Client: How should a nanobody grip a site that mixes acidic side chains, exposed backbone and small hydrophobic patches? The target is a bacterial PadR family transcriptional regulator.

Its sequence is: MNRIRKSSKQTISVLKALLNDYPDWSYGYELSKQAELKSGTLYPILMRLSDRDYLDSKWEESPEAGRPPRHMYRLSTSGLRFAEEQIETSNAAKHAASFSTAGKQA

The starting nanobody is: EVQLVESGGGLVQAGGSLRLSCAASGFLFRYANMGWYRQAPGKQRVVVASIKLDGKTSYPDSVKGRFTISRDNAKNTVYLQMNSLKPEDTAVYYCAKERIGSRSANHWGQGTQVTVSS

Backbone model:
């Protein structure tokens, strides 16, 4: 069991992007652009979130002619709680580091 | 269910000011990008202000310097302060929830009428 770890900065960026559009569905390319992650980094993160039941996915219902349908993603209910918790934990760590740095700079 | 409810519209003399409010519910407001759009009769709905979750704002040149968007995450509310109003600002103003990476909106309020008389 390799869970119960703080999410990476890259995973946090993906969670923020999914929260931004929630409750709407997001395309992978939108998530890639917003999180500033390449497909090779993004999709393993999405797969891990899905494996933990934090992410729902579906196919685009009416793709443009001549194009294959694309996957769309959205946080599940448990994924929402996970995302908020992880972002809050990340903000607390950044907040503590920011105070320490600001104190030194002043 | 995403709900956006605008208020504060009305009739105002040219050169005057109005402040619009939008109460939001049904989503995680503090993580959302929000905007104000307007639609004059027979025209397309266009963006007049956007505000990101981090507080960064943007405006088209037509309203830059006159309109200010702001948000209060504690009240789940977004505002539009409109100063130096002109008759061409007459429109129905809509609060909107914007998609990531664009000023494209997919949820709208009912709109509030702003009429600027000369």
């Amino acid at each position: 069991m390799n869970r119960i770890r703080k999410s990476s900065k890259q995973t946090i960026s993906v969670l923020k992007a999914l929260l931004n559009d929630y409750p709407d569905w997001s395309y992978g390319y939108e998530l890639s652009k917003q999180a500033e992650l390449k497909s090779g980094t993004l999709y393993p993160i999405l797969m891990r979130l899905s494996d933990r039941d934090y992410l729902d996915s579906k196919w685009e219902e009416s793709p443009e002619a001549g194009r294959p349908p694309r996957h769309m993603y959205r946080l599940s209910t448990s994924g929402l709680r996970f995302a908020e918790e992880q972002i809050e934990t990340s903000n607390a760590a950044k907040h503590a580091a920011s105070f320490s740095t600001a104190g030194k700079q002043a | 269910e995403v709900q956006l409810v605008e208020s504060g519209g009305g009739l105002v003399q040219a050169g005057g000011s109005l402040r619009l409010s939008c109460a939001a519910s049904g989503f995680l407001f503090r993580y959302a990008n929000m905007g104000w759009y307007r639609q004059a009769p027979g025209k397309q709905r266009v963006v007049v202000a956007s505000i990101k979750l981090d507080g960064k704002t943007s405006y088209p040149d037509s309203v830059k310097g006159r309109f200010t968007i702001s948000r209060d995450n504690a009240k789940n509310t977004v505002y539009l302060q409109m100063n130096s109003l002109k008759p061409e600002d007459t429109a129905v103003y809509y609060c909107a929830k914007e998609r990531i990476g664009s000023r494209s909106a997919n949820h709208w309020g009912q709109g509030t009428q702003v009429t600027v008389s000369s």

Consultant: It has to balance burying greasy surface against satisfying polar groups. Every structure and outcome here is a computed prediction, and none comes from an experiment. Numbering is sequential along each chain, without an antibody scheme.

Client: The first trial is F27R, in CDR1. F27 only brushes target Y22 and P23. What happens?

Consultant: Predicted affinity falls, so the starting design remains the reference, the best so far. R27 forms a salt bridge with target E84, but hydrogen bonds rearrange elsewhere, with losses at binder Y31, R99 and I100. That shift may outweigh the new charge pair.

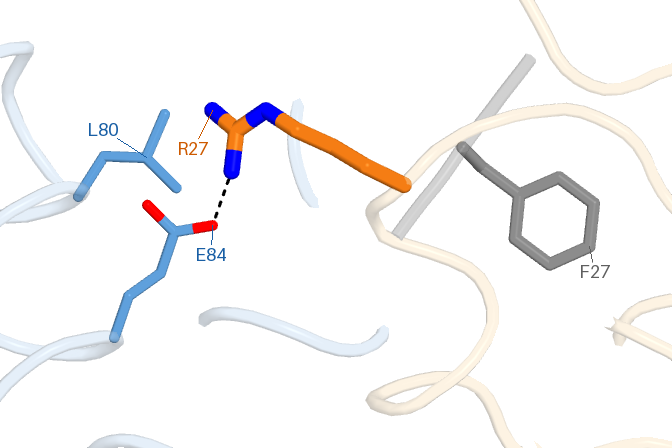
F27R near target L80 and E84, with the old binder overlaid on the new pose, the old side chain gray, the new one orange and target residues blue. Here and below, any dashes link polar atoms that lie close in one sampled model; the text follows the consensus of the predictions, so the two can differ.

Client: And Y31Q? This CDR1 tyrosine rests against target L19 and I87, and its backbone hydrogen-bonds to target N20.

Consultant: The modelled interface deteriorates sharply, leaving no reliable pose. Glutamine probably cannot replace a broad ring on that hydrophobic patch.

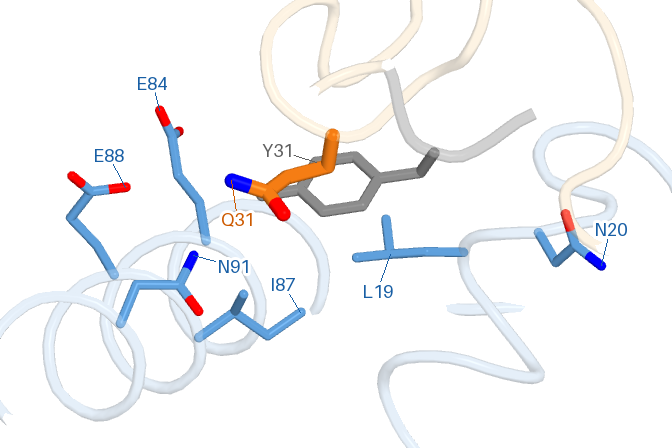
Y31Q, with target L19, N20, E84 and I87.

Client: Its neighbour A32 grazes target N20. What does A32Y do?

Consultant: Predicted affinity is far lower, and the binder cannot be placed with confidence. There may be no room for a ring here.

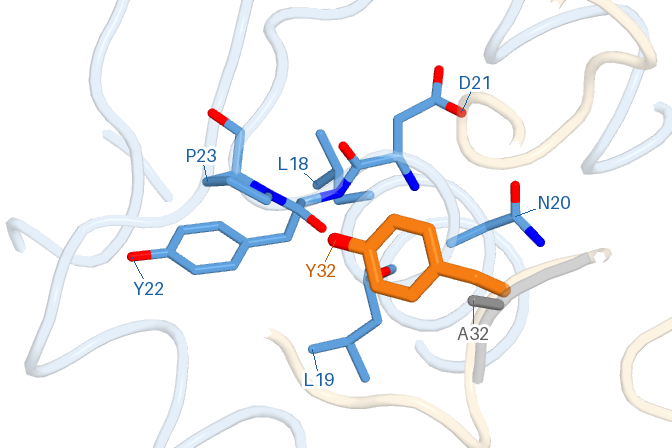
A32Y laid onto the earlier pose, near target L19, N20 and D21.

Client: What about F27M/E98N? F27 lightly touches target Y22 and P23, and E98, in CDR3, skims target N20 and D21.

Consultant: Predicted affinity is about level, so the reference stays. Both new residues remain marginal. Binder L28 and R30 gain contacts while binder Y31 loses target I87, changes that may cancel.

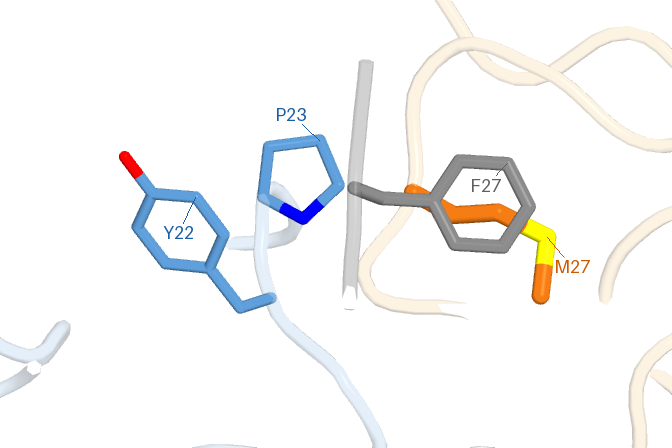
F27M beside target Y22 and P23.

Client: How does R99Y fare? In CDR3, R99 forms salt bridges with target D21 and E30 and a hydrogen bond to the backbone of target W25.

Consultant: Predicted affinity rises, and this becomes the reference. Y99 lies against target E30 and Q34. Binder L28 meets target Y22, and the backbones of binder N33 and E98 bond to target N20, while binder Y31 and I100 lose backbone bonds. Ring packing, with the accompanying adjustment, seems worth more than the salt bridges, perhaps because exposed charges are already well satisfied by water.

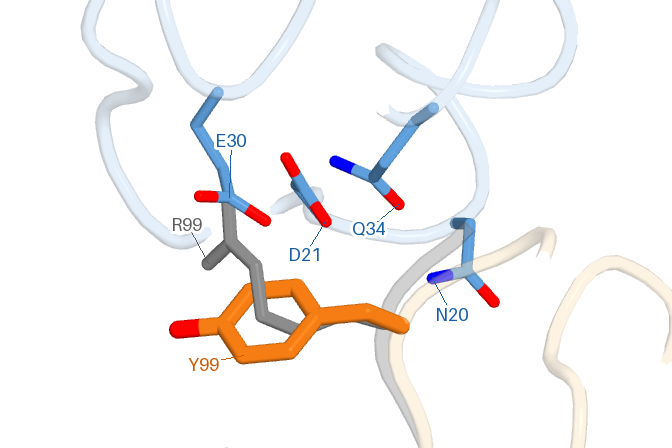
R99Y near target D21, E30 and Q34, with the old binder overlaid on the new pose.

Client: Next is L28Q/Y99F. L28, in CDR1, contacts target Y22, and Y99 contacts target E30 and Q34.

Consultant: This is expected to be a weaker binder. Q28 moves to target L19, and F99 to target D21. Losing either leucine's hydrophobic contact or tyrosine's hydroxyl could be responsible, and the pair cannot tell us which.

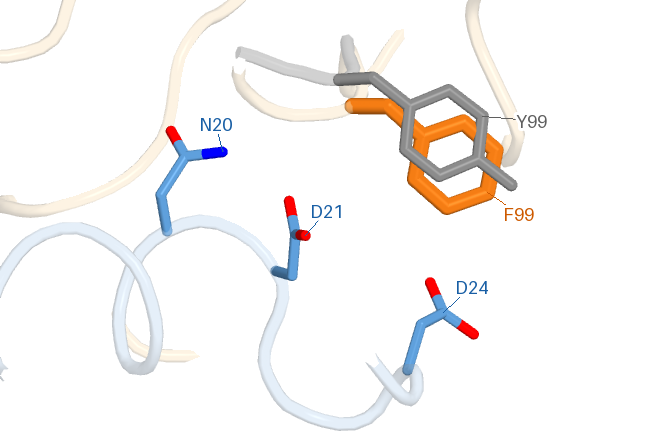
Y99F near target N20, D21 and D24, with the old binder overlaid on the new pose.

Client: What of F27Y, where the phenylalanine just reaches target Y22 and P23?

Consultant: The modelled interface is essentially unchanged, and F27 stays. Tyrosine makes the same glancing contacts, so its hydroxyl apparently adds little.

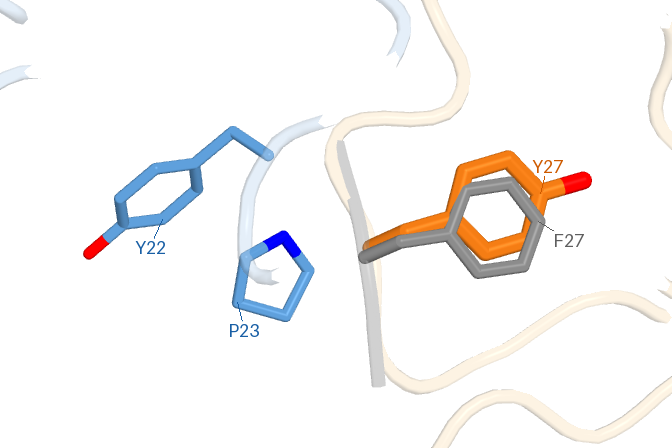
F27Y beside target Y22 and P23.

Client: And G26Y/E98G? G26, in CDR1, grazes target P23, and E98 bonds through its backbone to target N20.

Consultant: Predicted affinity hardly moves, and neither substitution is kept. Y26 remains peripheral, and G98 preserves the bond, which plausibly needs no side chain.

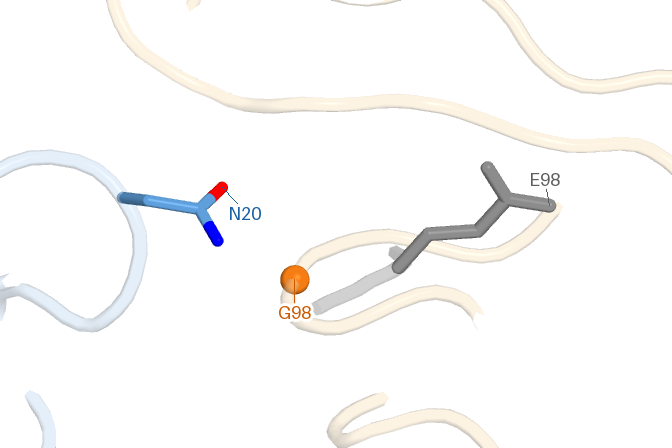
E98G beside target N20.

Client: How about Y31F/E98G? In the reference, Y31 sits against target L19 and E84, and E98 has that backbone bond.

Consultant: Predicted affinity is much the same, so the reference stands. F31 covers target L19, E84 and I87, while G98 now only brushes target N20. The ring at binder position 31 seems to matter more than its hydroxyl.

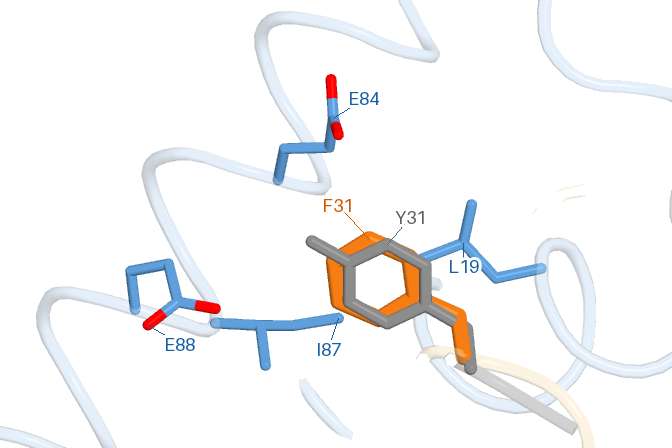
Y31F, with target L19, E84, I87 and E88.

Client: What does I100S do? This CDR3 isoleucine nestles against target K16, N20 and Q34, with a backbone bond to that glutamine.

Consultant: The modelled interface deteriorates. S100 hydrogen-bonds to target D21 and touches target E30 and Q34, which binder Y99 no longer packs against. Binder R103 gains a salt bridge to target E30. The added polar contacts apparently fail to repay the lost hydrophobic packing.

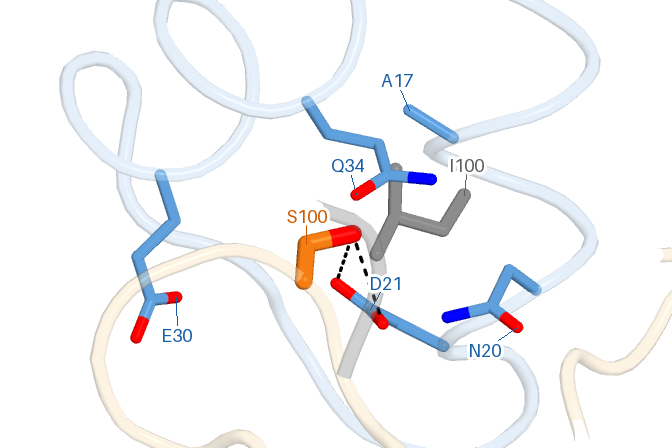
I100S near target N20, D21, E30 and Q34, with the old binder overlaid on the new pose.

Client: And Y31M, replacing the ring that lies on target L19 and E84?

Consultant: Predicted affinity falls steeply, with no dependable pose. Methionine is hydrophobic but flexible, and probably lacks the flat surface this patch needs.

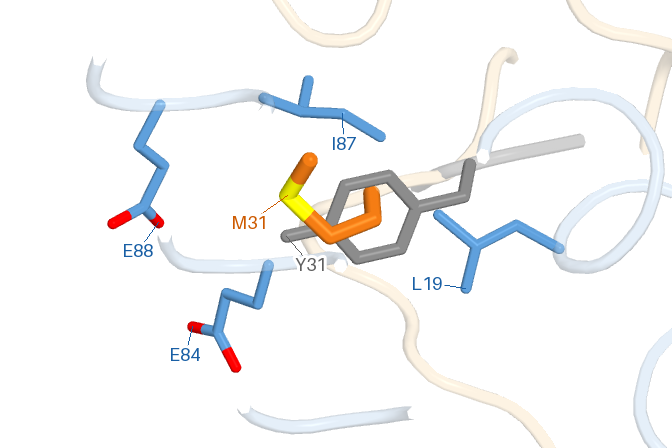
Y31M, with target L19, E84, I87 and E88.

Client: K52A/S104I changes CDR2 and CDR3 residues that have no consistent target contact. What follows?

Consultant: Predicted affinity is higher, and both substitutions enter the reference. Neither new residue holds a contact either, so the contacts do not explain the gain, and neither can take sole credit.

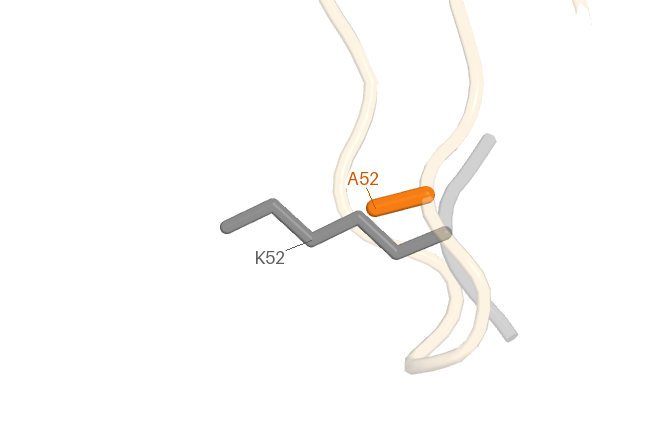
K52A, with no target residue close enough to draw.

Client: What about N33Q, in CDR1? The backbone of N33 bonds to target N20.

Consultant: The modelled interface improves, and Q33 joins the reference. It makes the same backbone bond, leaving the gain unexplained by contacts. The longer side chain might help support the loops.

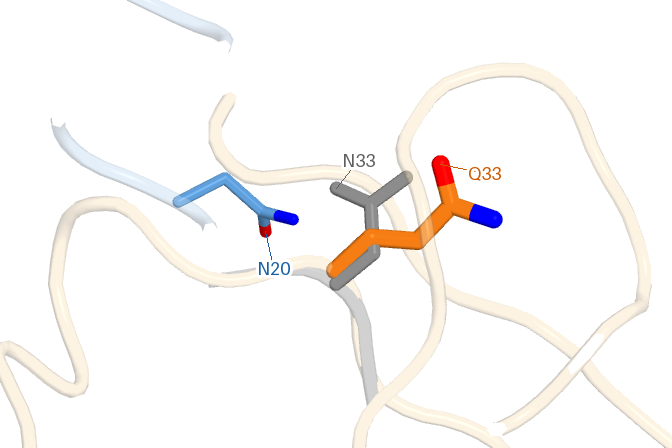
N33Q beside target N20.

Client: Then Y31L/Q33N? Y31 now covers target L19, E84 and I87, and Q33 bonds to target N20.

Consultant: This is expected to be a much weaker binder, and its pose is unresolved. Restoring asparagine presumably costs something, but earlier designs dock with it, so losing the ring is the likelier main cause.

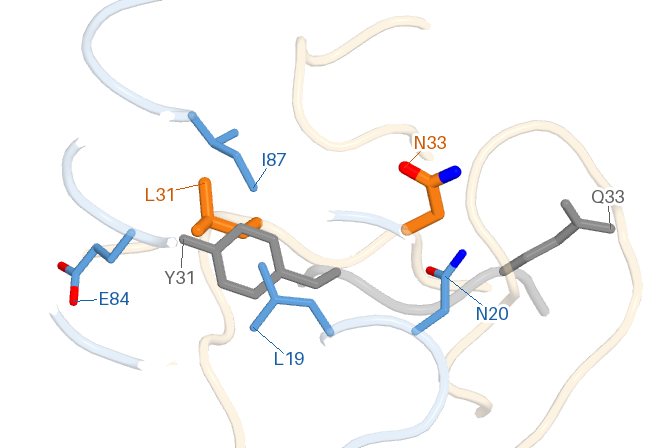
Y31L/Q33N, with target L19, N20, E84 and I87.

Client: How does Y99R do in this background? Y99 lies across target D21, E30 and Q34.

Consultant: Predicted affinity is lower. Arginine regains its salt bridges to target D21 and E30 and also packs against target E30 and Q34. Again, tyrosine seems to suit this acidic surface better than a complementary charge does.

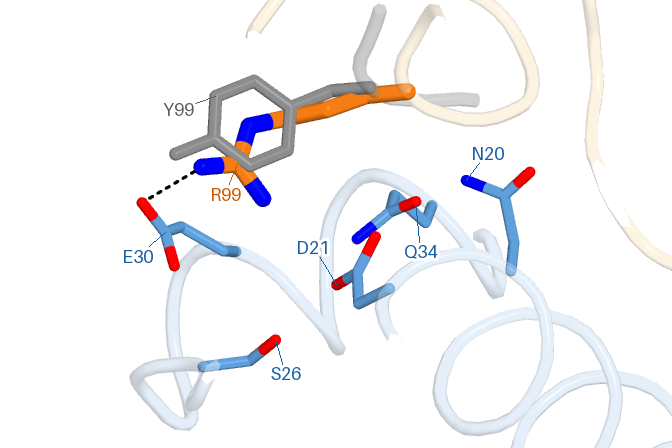
Y99R, with target D21, E30 and Q34.

Client: And L28W, where leucine leans on target Y22?

Consultant: Predicted affinity falls. W28 lies instead against target L19, L80 and E84, and binder Y31 gains a hydrogen bond to target E88. Leaving target Y22 may cost more than these contacts return, which would also fit the trial containing L28Q.

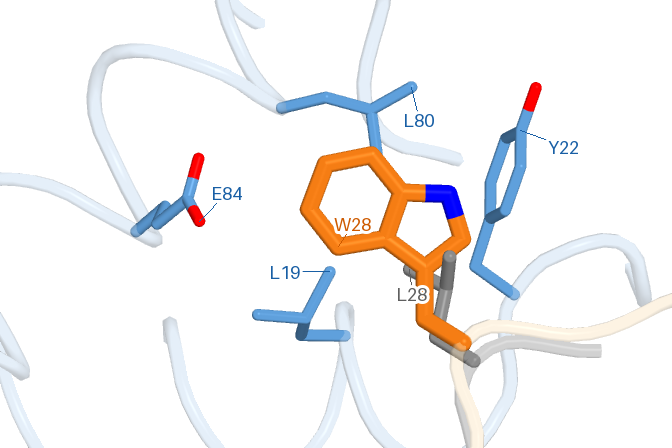
L28W, with target L19, Y22, L80 and E84.

Client: What does Y31M do in the current reference, where the ring covers target L19, E84 and I87?

Consultant: The modelled interface deteriorates severely, and no trustworthy pose emerges. The substitutions gained elsewhere apparently cannot make up for the missing ring.

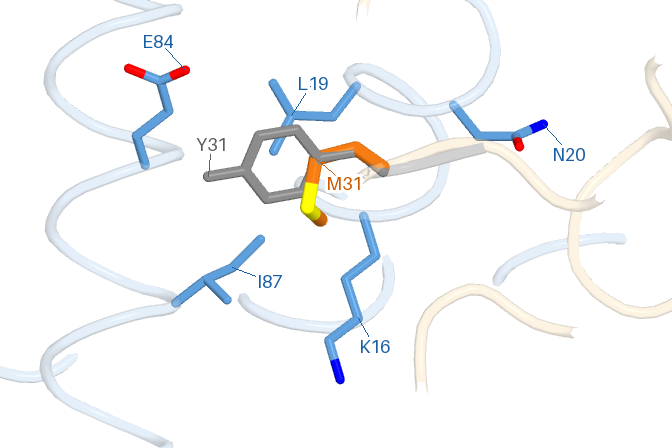
Y31M laid onto the earlier pose, near target L19, N20, E84 and I87.

Client: Which design comes out best overall?

Consultant: The one carrying N33Q/K52A/R99Y/S104I. Its predicted affinity is far higher than the starting design's, and its interface is modelled with confidence.

Its sequence is: EVQLVESGGGLVQAGGSLRLSCAASGFLFRYAQMGWYRQAPGKQRVVVASIALDGKTSYPDSVKGRFTISRDNAKNTVYLQMNSLKPEDTAVYYCAKEYIGSRIANHWGQGTQVTVSS

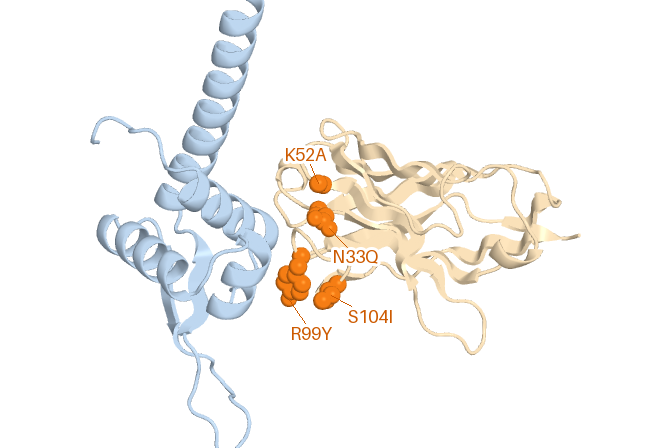
The final complex, with the target pale blue, the binder pale orange and side chains that differ from the start as orange spheres.

Client: So what does this target want from a binder?

Consultant: The predictions favor an aromatic ring at binder position 31, tyrosine or probably phenylalanine, over target L19, E84 and I87. In CDR3 they favor tyrosine at 99 across target D21, E30 and Q34, and hydrophobic isoleucine at 100 against target K16, N20 and Q34. Leucine at 28 appears to suit target Y22.

Hydrogen bonds surround that packing. Target N20 engages binder K97 and the backbones of binder residues 33 and 98, while target D24 pairs with binder H107. Glutamine is preferred to asparagine at 33, whereas 98 seems tolerant. Binder A52 and I104 are favored as a pair, for unclear reasons.

The predictions argue against non-aromatic residues at 31, a bulky ring at 28 or 32, arginine at 27 or 99, and serine at 100. Even on this acidic site, an added salt bridge or hydrogen bond is no assurance of higher predicted affinity.